Substitutions in a helical minibinder against RimI

A phenylalanine, set between a proline and a glutamate in a loop, is the landmark of this site on RimI, the ribosomal protein S18 acetylase from Bacillaceae. A 79-residue minibinder lays two helices across it and the neighboring surface. Every structure and binding effect described here is computed, not measured.

Target: MKKEVNEVQEINTSVLPFSIRELLAYAISVNKIDAEYELYKQLENRKLYGYKQNEKFIGCIGIELTEQQGCEIKQIAVSPFERGAGIGKRMINFIMLKHSLSLISAETDQDAVSFYKRIGFCVTSIGEKYPGVERFWCECLITEKVK

Starting binder: NSRAQNLEFLEFLREYLADLQQRLALLQAALPEMRVAAKTGGVSAAKVERVEAEVKRSAARVERQKVHVAKLEEIIRRQ

Backbone model:
């Protein structure tokens, strides 16, 4: 039997891979995907990663690096075929280690807030600016204590 | 709110609703393939049930957001 290979790769190619475009459609309006990808290509503090399984991207995470070893998650998506398998958490763990992060944050909606709670983020409502449009601020401090 | 402010809010709410509808449509389009894969063991029945539940939650949210849009439209109509 062939062994499955899982790998997280930075996505910075001139042409956005189609499977990454499909994943981003779950997180960004379709007509804004190309503009967002240009930010990842142009800005040194914007990084886009793909989670690859069996030569296909099944997850992606886009981040903005901030001062003091922080980052904000701008997009995170997992293929519906693979949801519930911990892929979102694995991508967050990858960026945490790769960038030596002390703080990860995200602004999200009602649909995604339970994912952040489940993996240990502290979540605060930032209100309903428009009816039915509640936003949440999610933070995870990464600290180590000496026993 | 002024009529001009309410028209701006309406534009935002309509765009937000369209984004919710896009996400719902993507999930709905994925379900037939997942159900076929479940018959052959390529996807577990539990994963299909999770996506079906996500579709139900997303559809309910779309319907609630339509109500918010309609209420704002009525307010503007009376101004």

Each mutant is built on the incumbent, the best design so far, and its substitutions are kept only if it takes over that role.

Mutant 1. Against the incumbent, the M34W variant loses on predicted affinity. In helix 1, methionine lies against target P80 and F81. Tryptophan keeps only F81, and binder E33 and V43 lose that ring, although L27 and V51 gain contacts on the loop. The rigid indole probably fits less well than a flexible methionine.

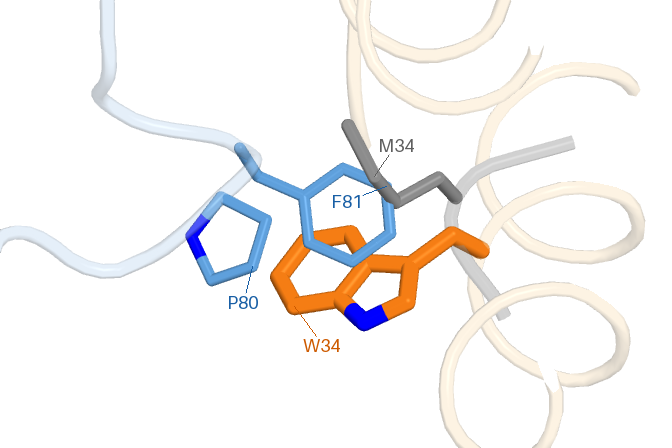
M34W beside target P80 and F81, with the old side chain gray, the new one orange and target residues blue. These views use one predicted model apiece and draw its polar contacts as dashes; the description keeps to bonds found in a majority of the models.

Mutant 2. Versus the incumbent, A38L is predicted to bind better, and becomes the new incumbent. Neither residue at this helix 1 position holds a lasting contact with the target, and binder R61 stops packing against target D111. The contacts do not explain the gain.

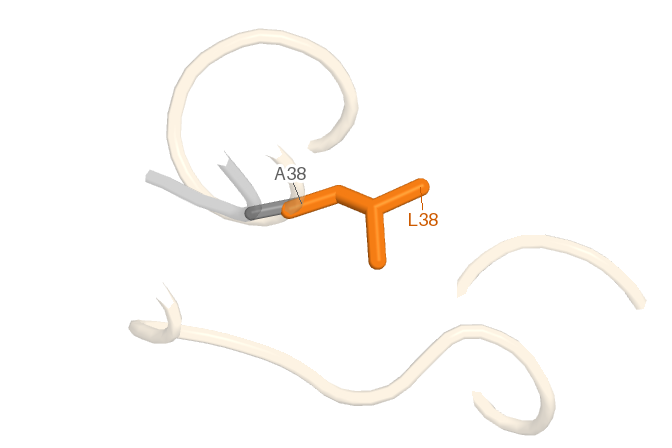
A38L, with no target residue close enough to draw.

Mutant 3. It seems that K47R, placed in the incumbent, is about inconsequential for modelled binding. This helix 2 lysine forms a salt bridge with target E82. Arginine instead hydrogen-bonds to the backbone of target F81 and R83 and rests against F81, apparently an even trade. Lysine stays.

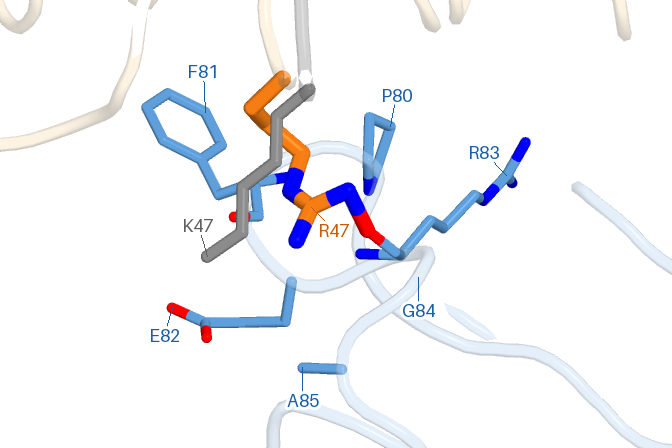
K47R beside target P80, F81, E82, R83, G84 and A85.

Mutant 4. As far as predicted binding goes, A30L with R61Q and H68K is strongly detrimental. In helix 1, position 30 moves from target P80 to F81. In helix 2, glutamine gives up the salt bridge to target D111, and lysine loses histidine's contact with target P131. The pose shifts, and no single substitution can be blamed.

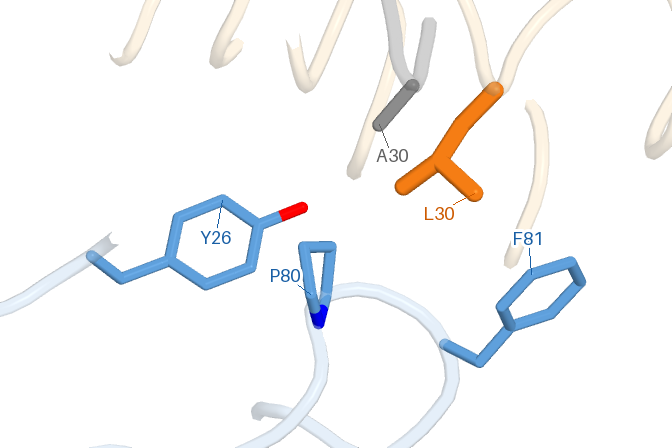
A30L beside target Y26, P80 and F81.

Mutant 5. Following R23H, the binder is expected to bind far more weakly. This helix 1 arginine forms salt bridges with target D109 and D111, whereas the mutant cannot be placed reliably on the target. Shorter and mostly uncharged, histidine is probably a poor partner for these acids.

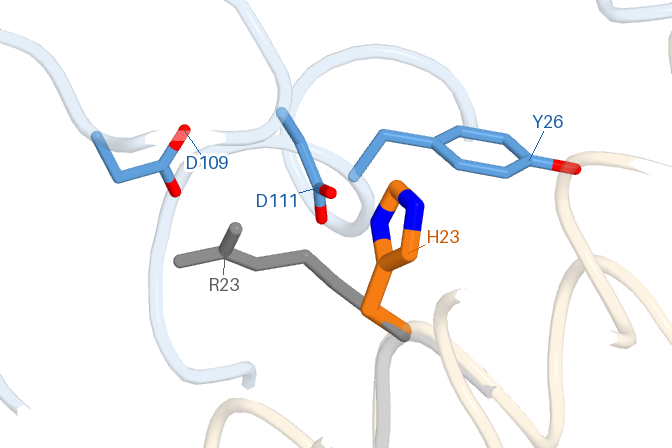
R23H near target Y26, D109 and D111.

Mutant 6. Here is the call for Q22H: predicted binding is down. From helix 1, glutamine hydrogen-bonds to the backbone of target A25, I28 and V30 and touches S29 and V30. Histidine keeps only the packing against V30. Its ring may sit awkwardly beside this stretch of backbone.

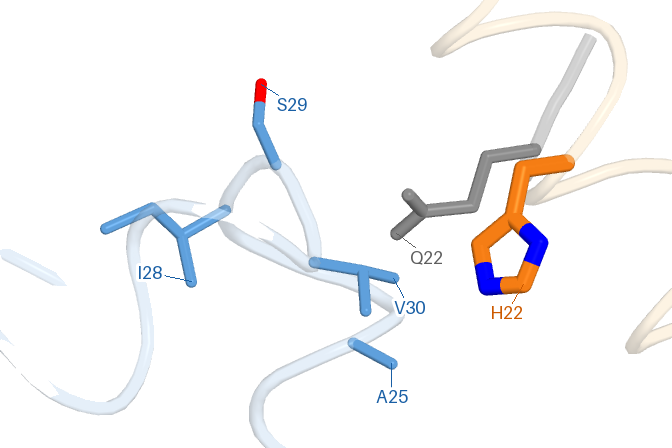
Q22H beside target A25, I28, S29 and V30.

Mutant 7. Against the incumbent, the variant with L13V, D19N and R23H, all in helix 1, loses on computed affinity. Valine no longer reaches target Y130, asparagine drops the hydrogen bond to target S29, and histidine leaves the target's aspartates for P80. The binder adopts a different pose, so the smaller loss than with R23H alone need not mean a repaired interface.

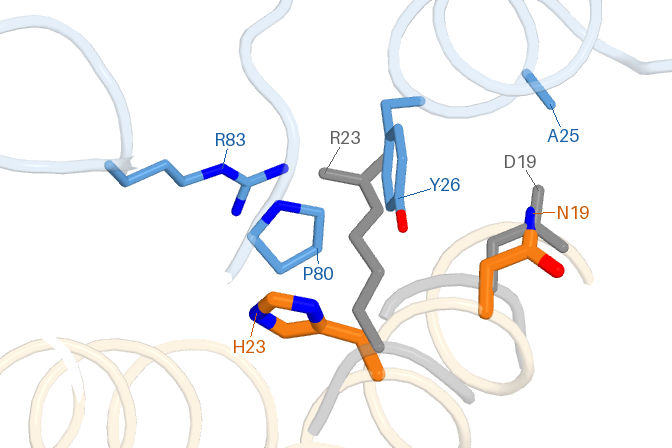
R23H and D19N near target A25, Y26, P80 and R83, with the old binder laid onto the new pose.

Mutant 8. Versus the incumbent, Q65N is predicted to bind worse. The helix 2 glutamine hydrogen-bonds to the backbone of target P131. Asparagine, one methylene shorter, only grazes target D111, suggesting that reach matters. Binder H68 gains a backbone hydrogen bond to target G132, but binder R23 loses its salt bridge to D111.

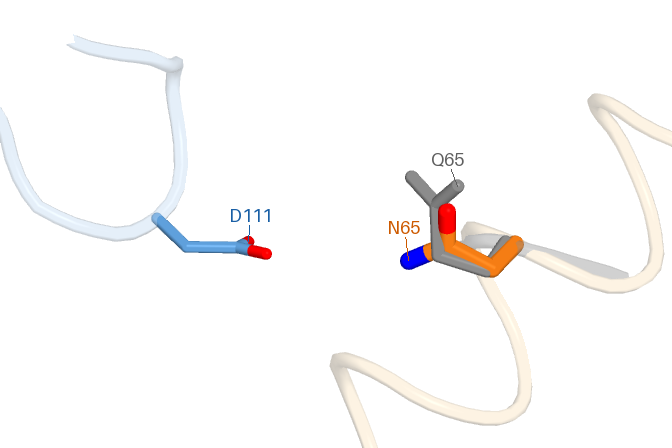
Q65N near target D111, with the old binder laid onto the new pose.

Mutant 9. It seems that V43W is unfavorable to modelled binding. In the loop between the helices, both valine and tryptophan touch target F81, but with tryptophan, binder A30 and M34 lose target P80. The extra bulk may lever helix 1 away.

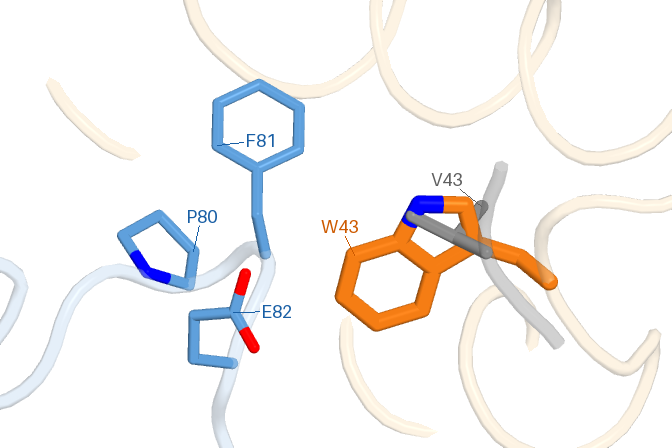
V43W beside target P80, F81 and E82.

Mutant 10. For predicted binding, L27E is strongly detrimental. The helix 1 leucine rests against target Y26, while glutamate abandons that ring and only brushes target R83. A hydrophobic contact seems to be traded for a charge with no firm partner.

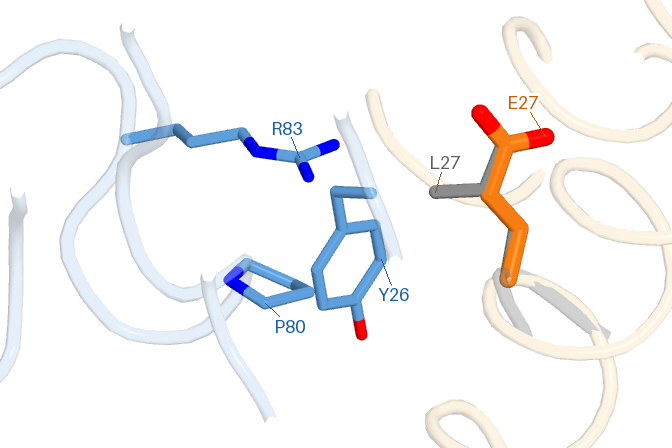
L27E near target Y26, P80 and R83.

Mutant 11. Following F9Y, F12M and Y16W in helix 1, the binder is expected to bind far more weakly. Tyrosine keeps target Y130 and adds P131, but methionine loses target Y130 and V133, and tryptophan leaves V133 for target I28. The pose shifts and binder D19 loses its hydrogen bond to target S29. The aromatic cluster probably depends on shape, though the individual effects remain unresolved.

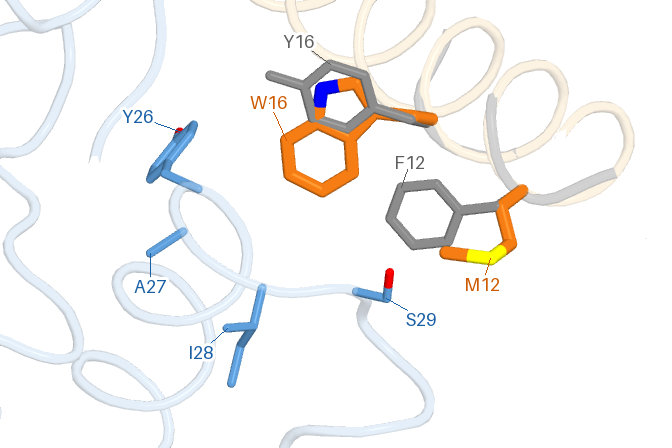
Y16W and F12M near target Y26, A27, I28 and S29, with the old binder laid onto the new pose.

Mutant 12. Here is the call for L27P, E33D and V51L: predicted binding is sharply down. In helix 1, proline swaps target Y26 for P80 and aspartate loses target F81. In helix 2, leucine keeps P80 and adds F81. Binder Q22 loses its backbone hydrogen bonds to the target. A proline-distorted helix is a plausible cause, but is not tested alone.

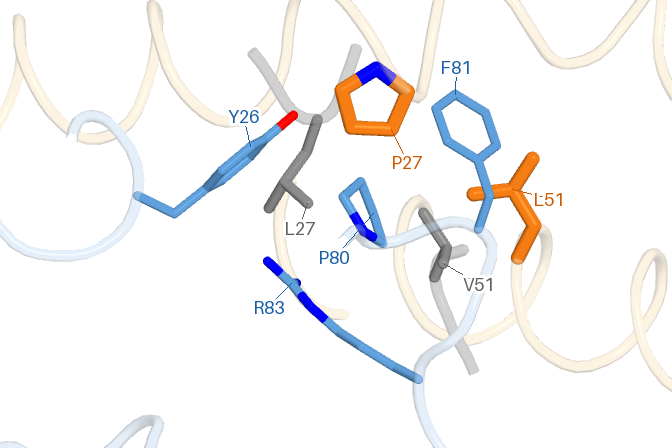
L27P and V51L beside target Y26, P80, F81 and R83.

Mutant 13. Against the incumbent, the variant with Q22I, E49A and R50I wins on predicted affinity, and all three are carried forward. In helix 1, isoleucine gives up glutamine's hydrogen bonds and only skims target V30, so those bonds are dispensable here. In helix 2, position 49 stays clear of the target, while position 50 moves from target G84 to R83. Binder E54 also gains packing against R83, and binder L13 against target P131. Removing a positive charge near R83 may help, but credit cannot be assigned.

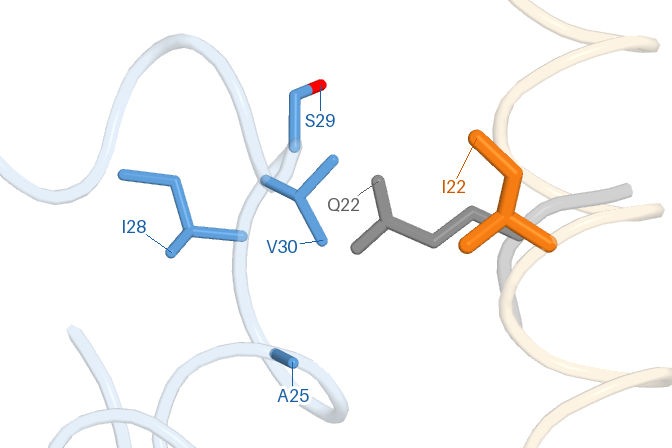
Q22I beside target A25, I28, S29 and V30.

Mutant 14. Versus the incumbent, E54K is predicted to bind worse. The helix 2 glutamate lies along target R83 and forms a salt bridge with it. Lysine puts a positive charge beside that arginine, presumably turning attraction into repulsion.

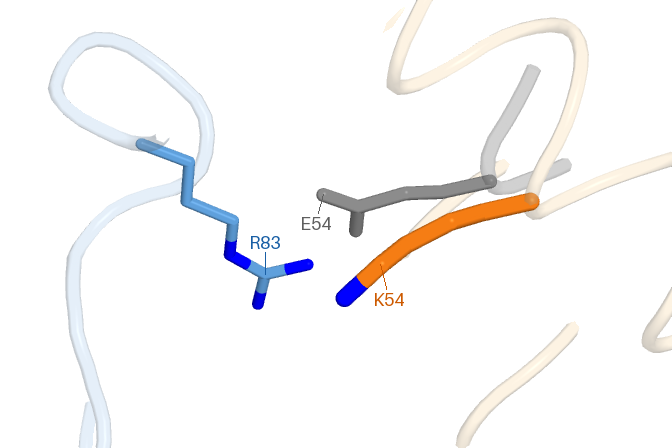
E54K beside target R83.

Mutant 15. It seems that A30G is highly unfavorable to modelled binding. This helix 1 alanine sits against target P80, whereas glycine makes only glancing contact with F81. The pose shifts, separating binder Y16 from target V133 and binder L26 from target A25. The methyl group probably both seats and stiffens the helix.

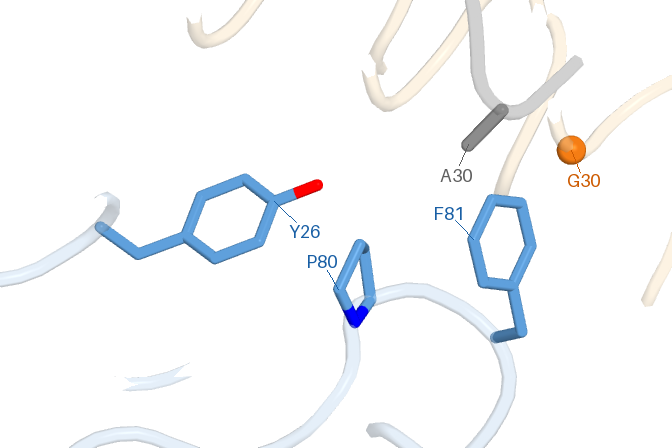
A30G near target Y26, P80 and F81.

Mutant 16. As far as predicted binding goes, F9D is beneficial, and it joins the incumbent. Early in helix 1, aspartate lies against target Y130 just as phenylalanine does, with no new salt bridge. An aromatic ring appears unnecessary here, but the contacts leave the gain unexplained.

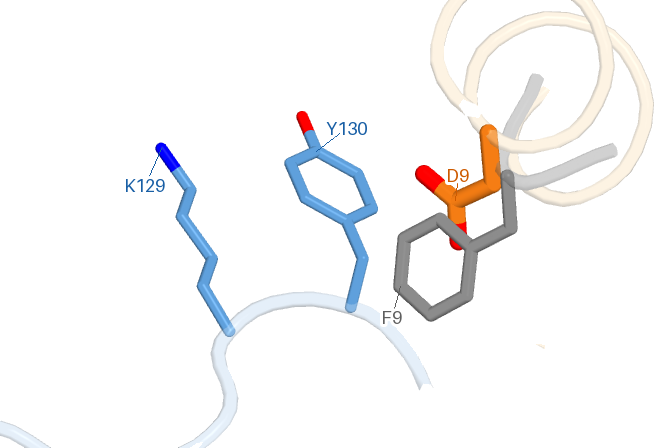
F9D beside target K129 and Y130.

Mutant 17. Following Y16D, R23I and E33M in helix 1, the binder is expected to bind far more weakly. In the incumbent, tyrosine covers target V133, arginine now leans on target Y26, and glutamate grazes target F81. The mutant yields no trustworthy complex, so its contacts cannot be read. Losing either of the first two side chains could plausibly contribute.

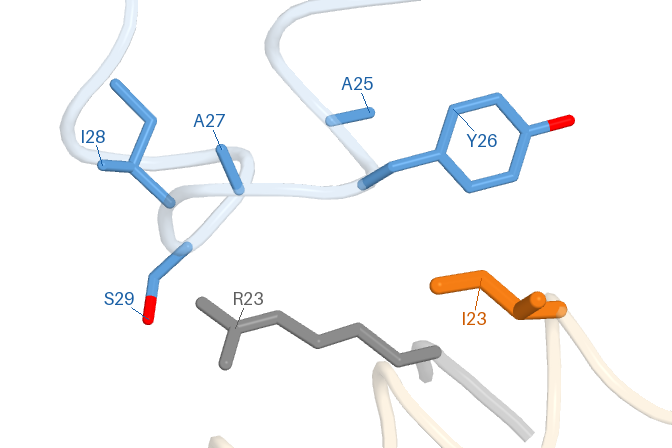
R23I near target A25, Y26, A27, I28 and S29.

Mutant 18. Here is the call for F12L, L26Q and E54D: predicted binding is sharply down. In helix 1, leucine keeps target Y130 but loses V133, and glutamine retains the contacts with target A25 and Y26, though it is polar against a hydrophobic patch. In helix 2, aspartate keeps the salt bridge to target R83 without the packing. Any of these may contribute.

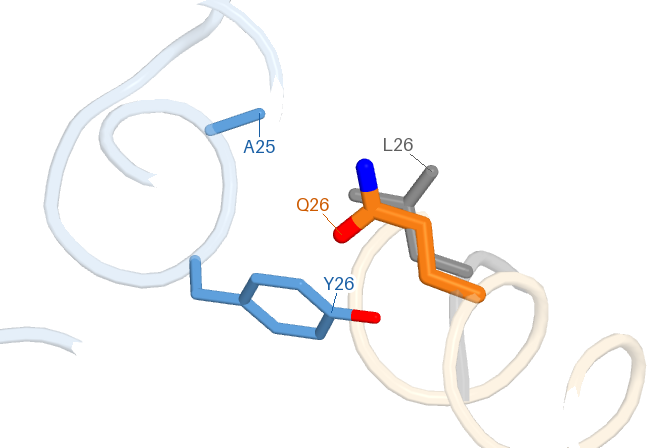
L26Q beside target A25 and Y26.

Mutant 19. Against the incumbent, the variant with E33R, I50M and E54D loses on computed affinity. In helix 1, arginine settles against target F81. In helix 2, methionine touches target G84 as well as R83, and aspartate again keeps only the salt bridge. Binder K47 swaps target E82 for the F81 backbone, and binder E15 loses its salt bridge to target K32. Lost charge pairs may outweigh the added packing.

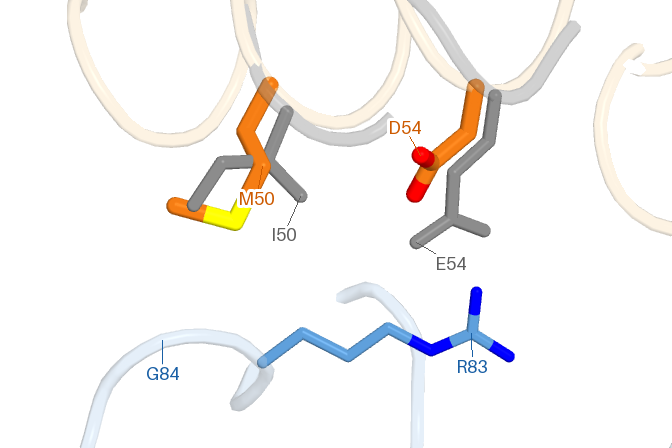
I50M and E54D beside target R83 and G84.

The best design overall is mutant 16, carrying F9D, Q22I, A38L, E49A and R50I. It is predicted to bind far better than the starting design, with a confidently modelled interface.

Final binder: NSRAQNLEDLEFLREYLADLQIRLALLQAALPEMRVALKTGGVSAAKVAIVEAEVKRSAARVERQKVHVAKLEEIIRRQ

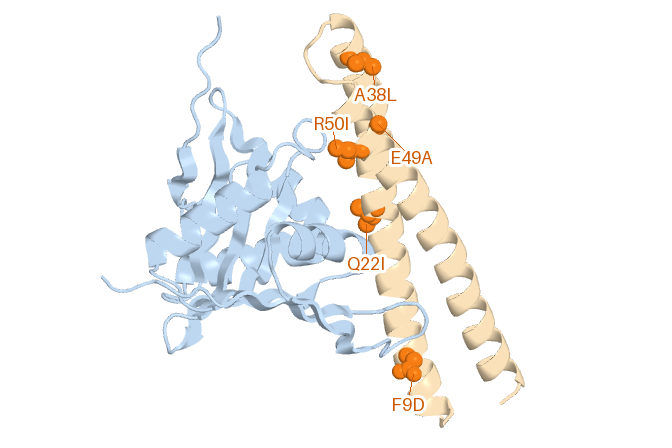
The final complex, with the target pale blue, the binder pale orange and side chains that differ from the start as orange spheres.

For this target, the predictions favor closely fitted hydrophobic side chains through the middle of the interface: binder L26 and L27 against target Y26, and a small A30 and flexible M34 at the target's P80–F81 loop. They also favor keeping binder R23, although its contacts vary. On the target's Y130–V133 loop, binder Q65 supplies a backbone hydrogen bond that appears to need its length. Binder F12 and Y16 seem best left aromatic, on evidence from combined substitutions only, while position 9 prefers aspartate to phenylalanine.

Charges are best matched, with binder E54 facing target R83, lysine or arginine at binder position 47 by the same loop, and, less directly tested, binder R61 facing target D109 and D111. Isoleucines at binder positions 22 and 50 are favored as a set with A49, and L38 helps without lasting target contact. The predictions argue against tryptophan at binder positions 34 and 43, glycine at 30, glutamate at 27, histidine at 22 or 23, and a positive charge at 54.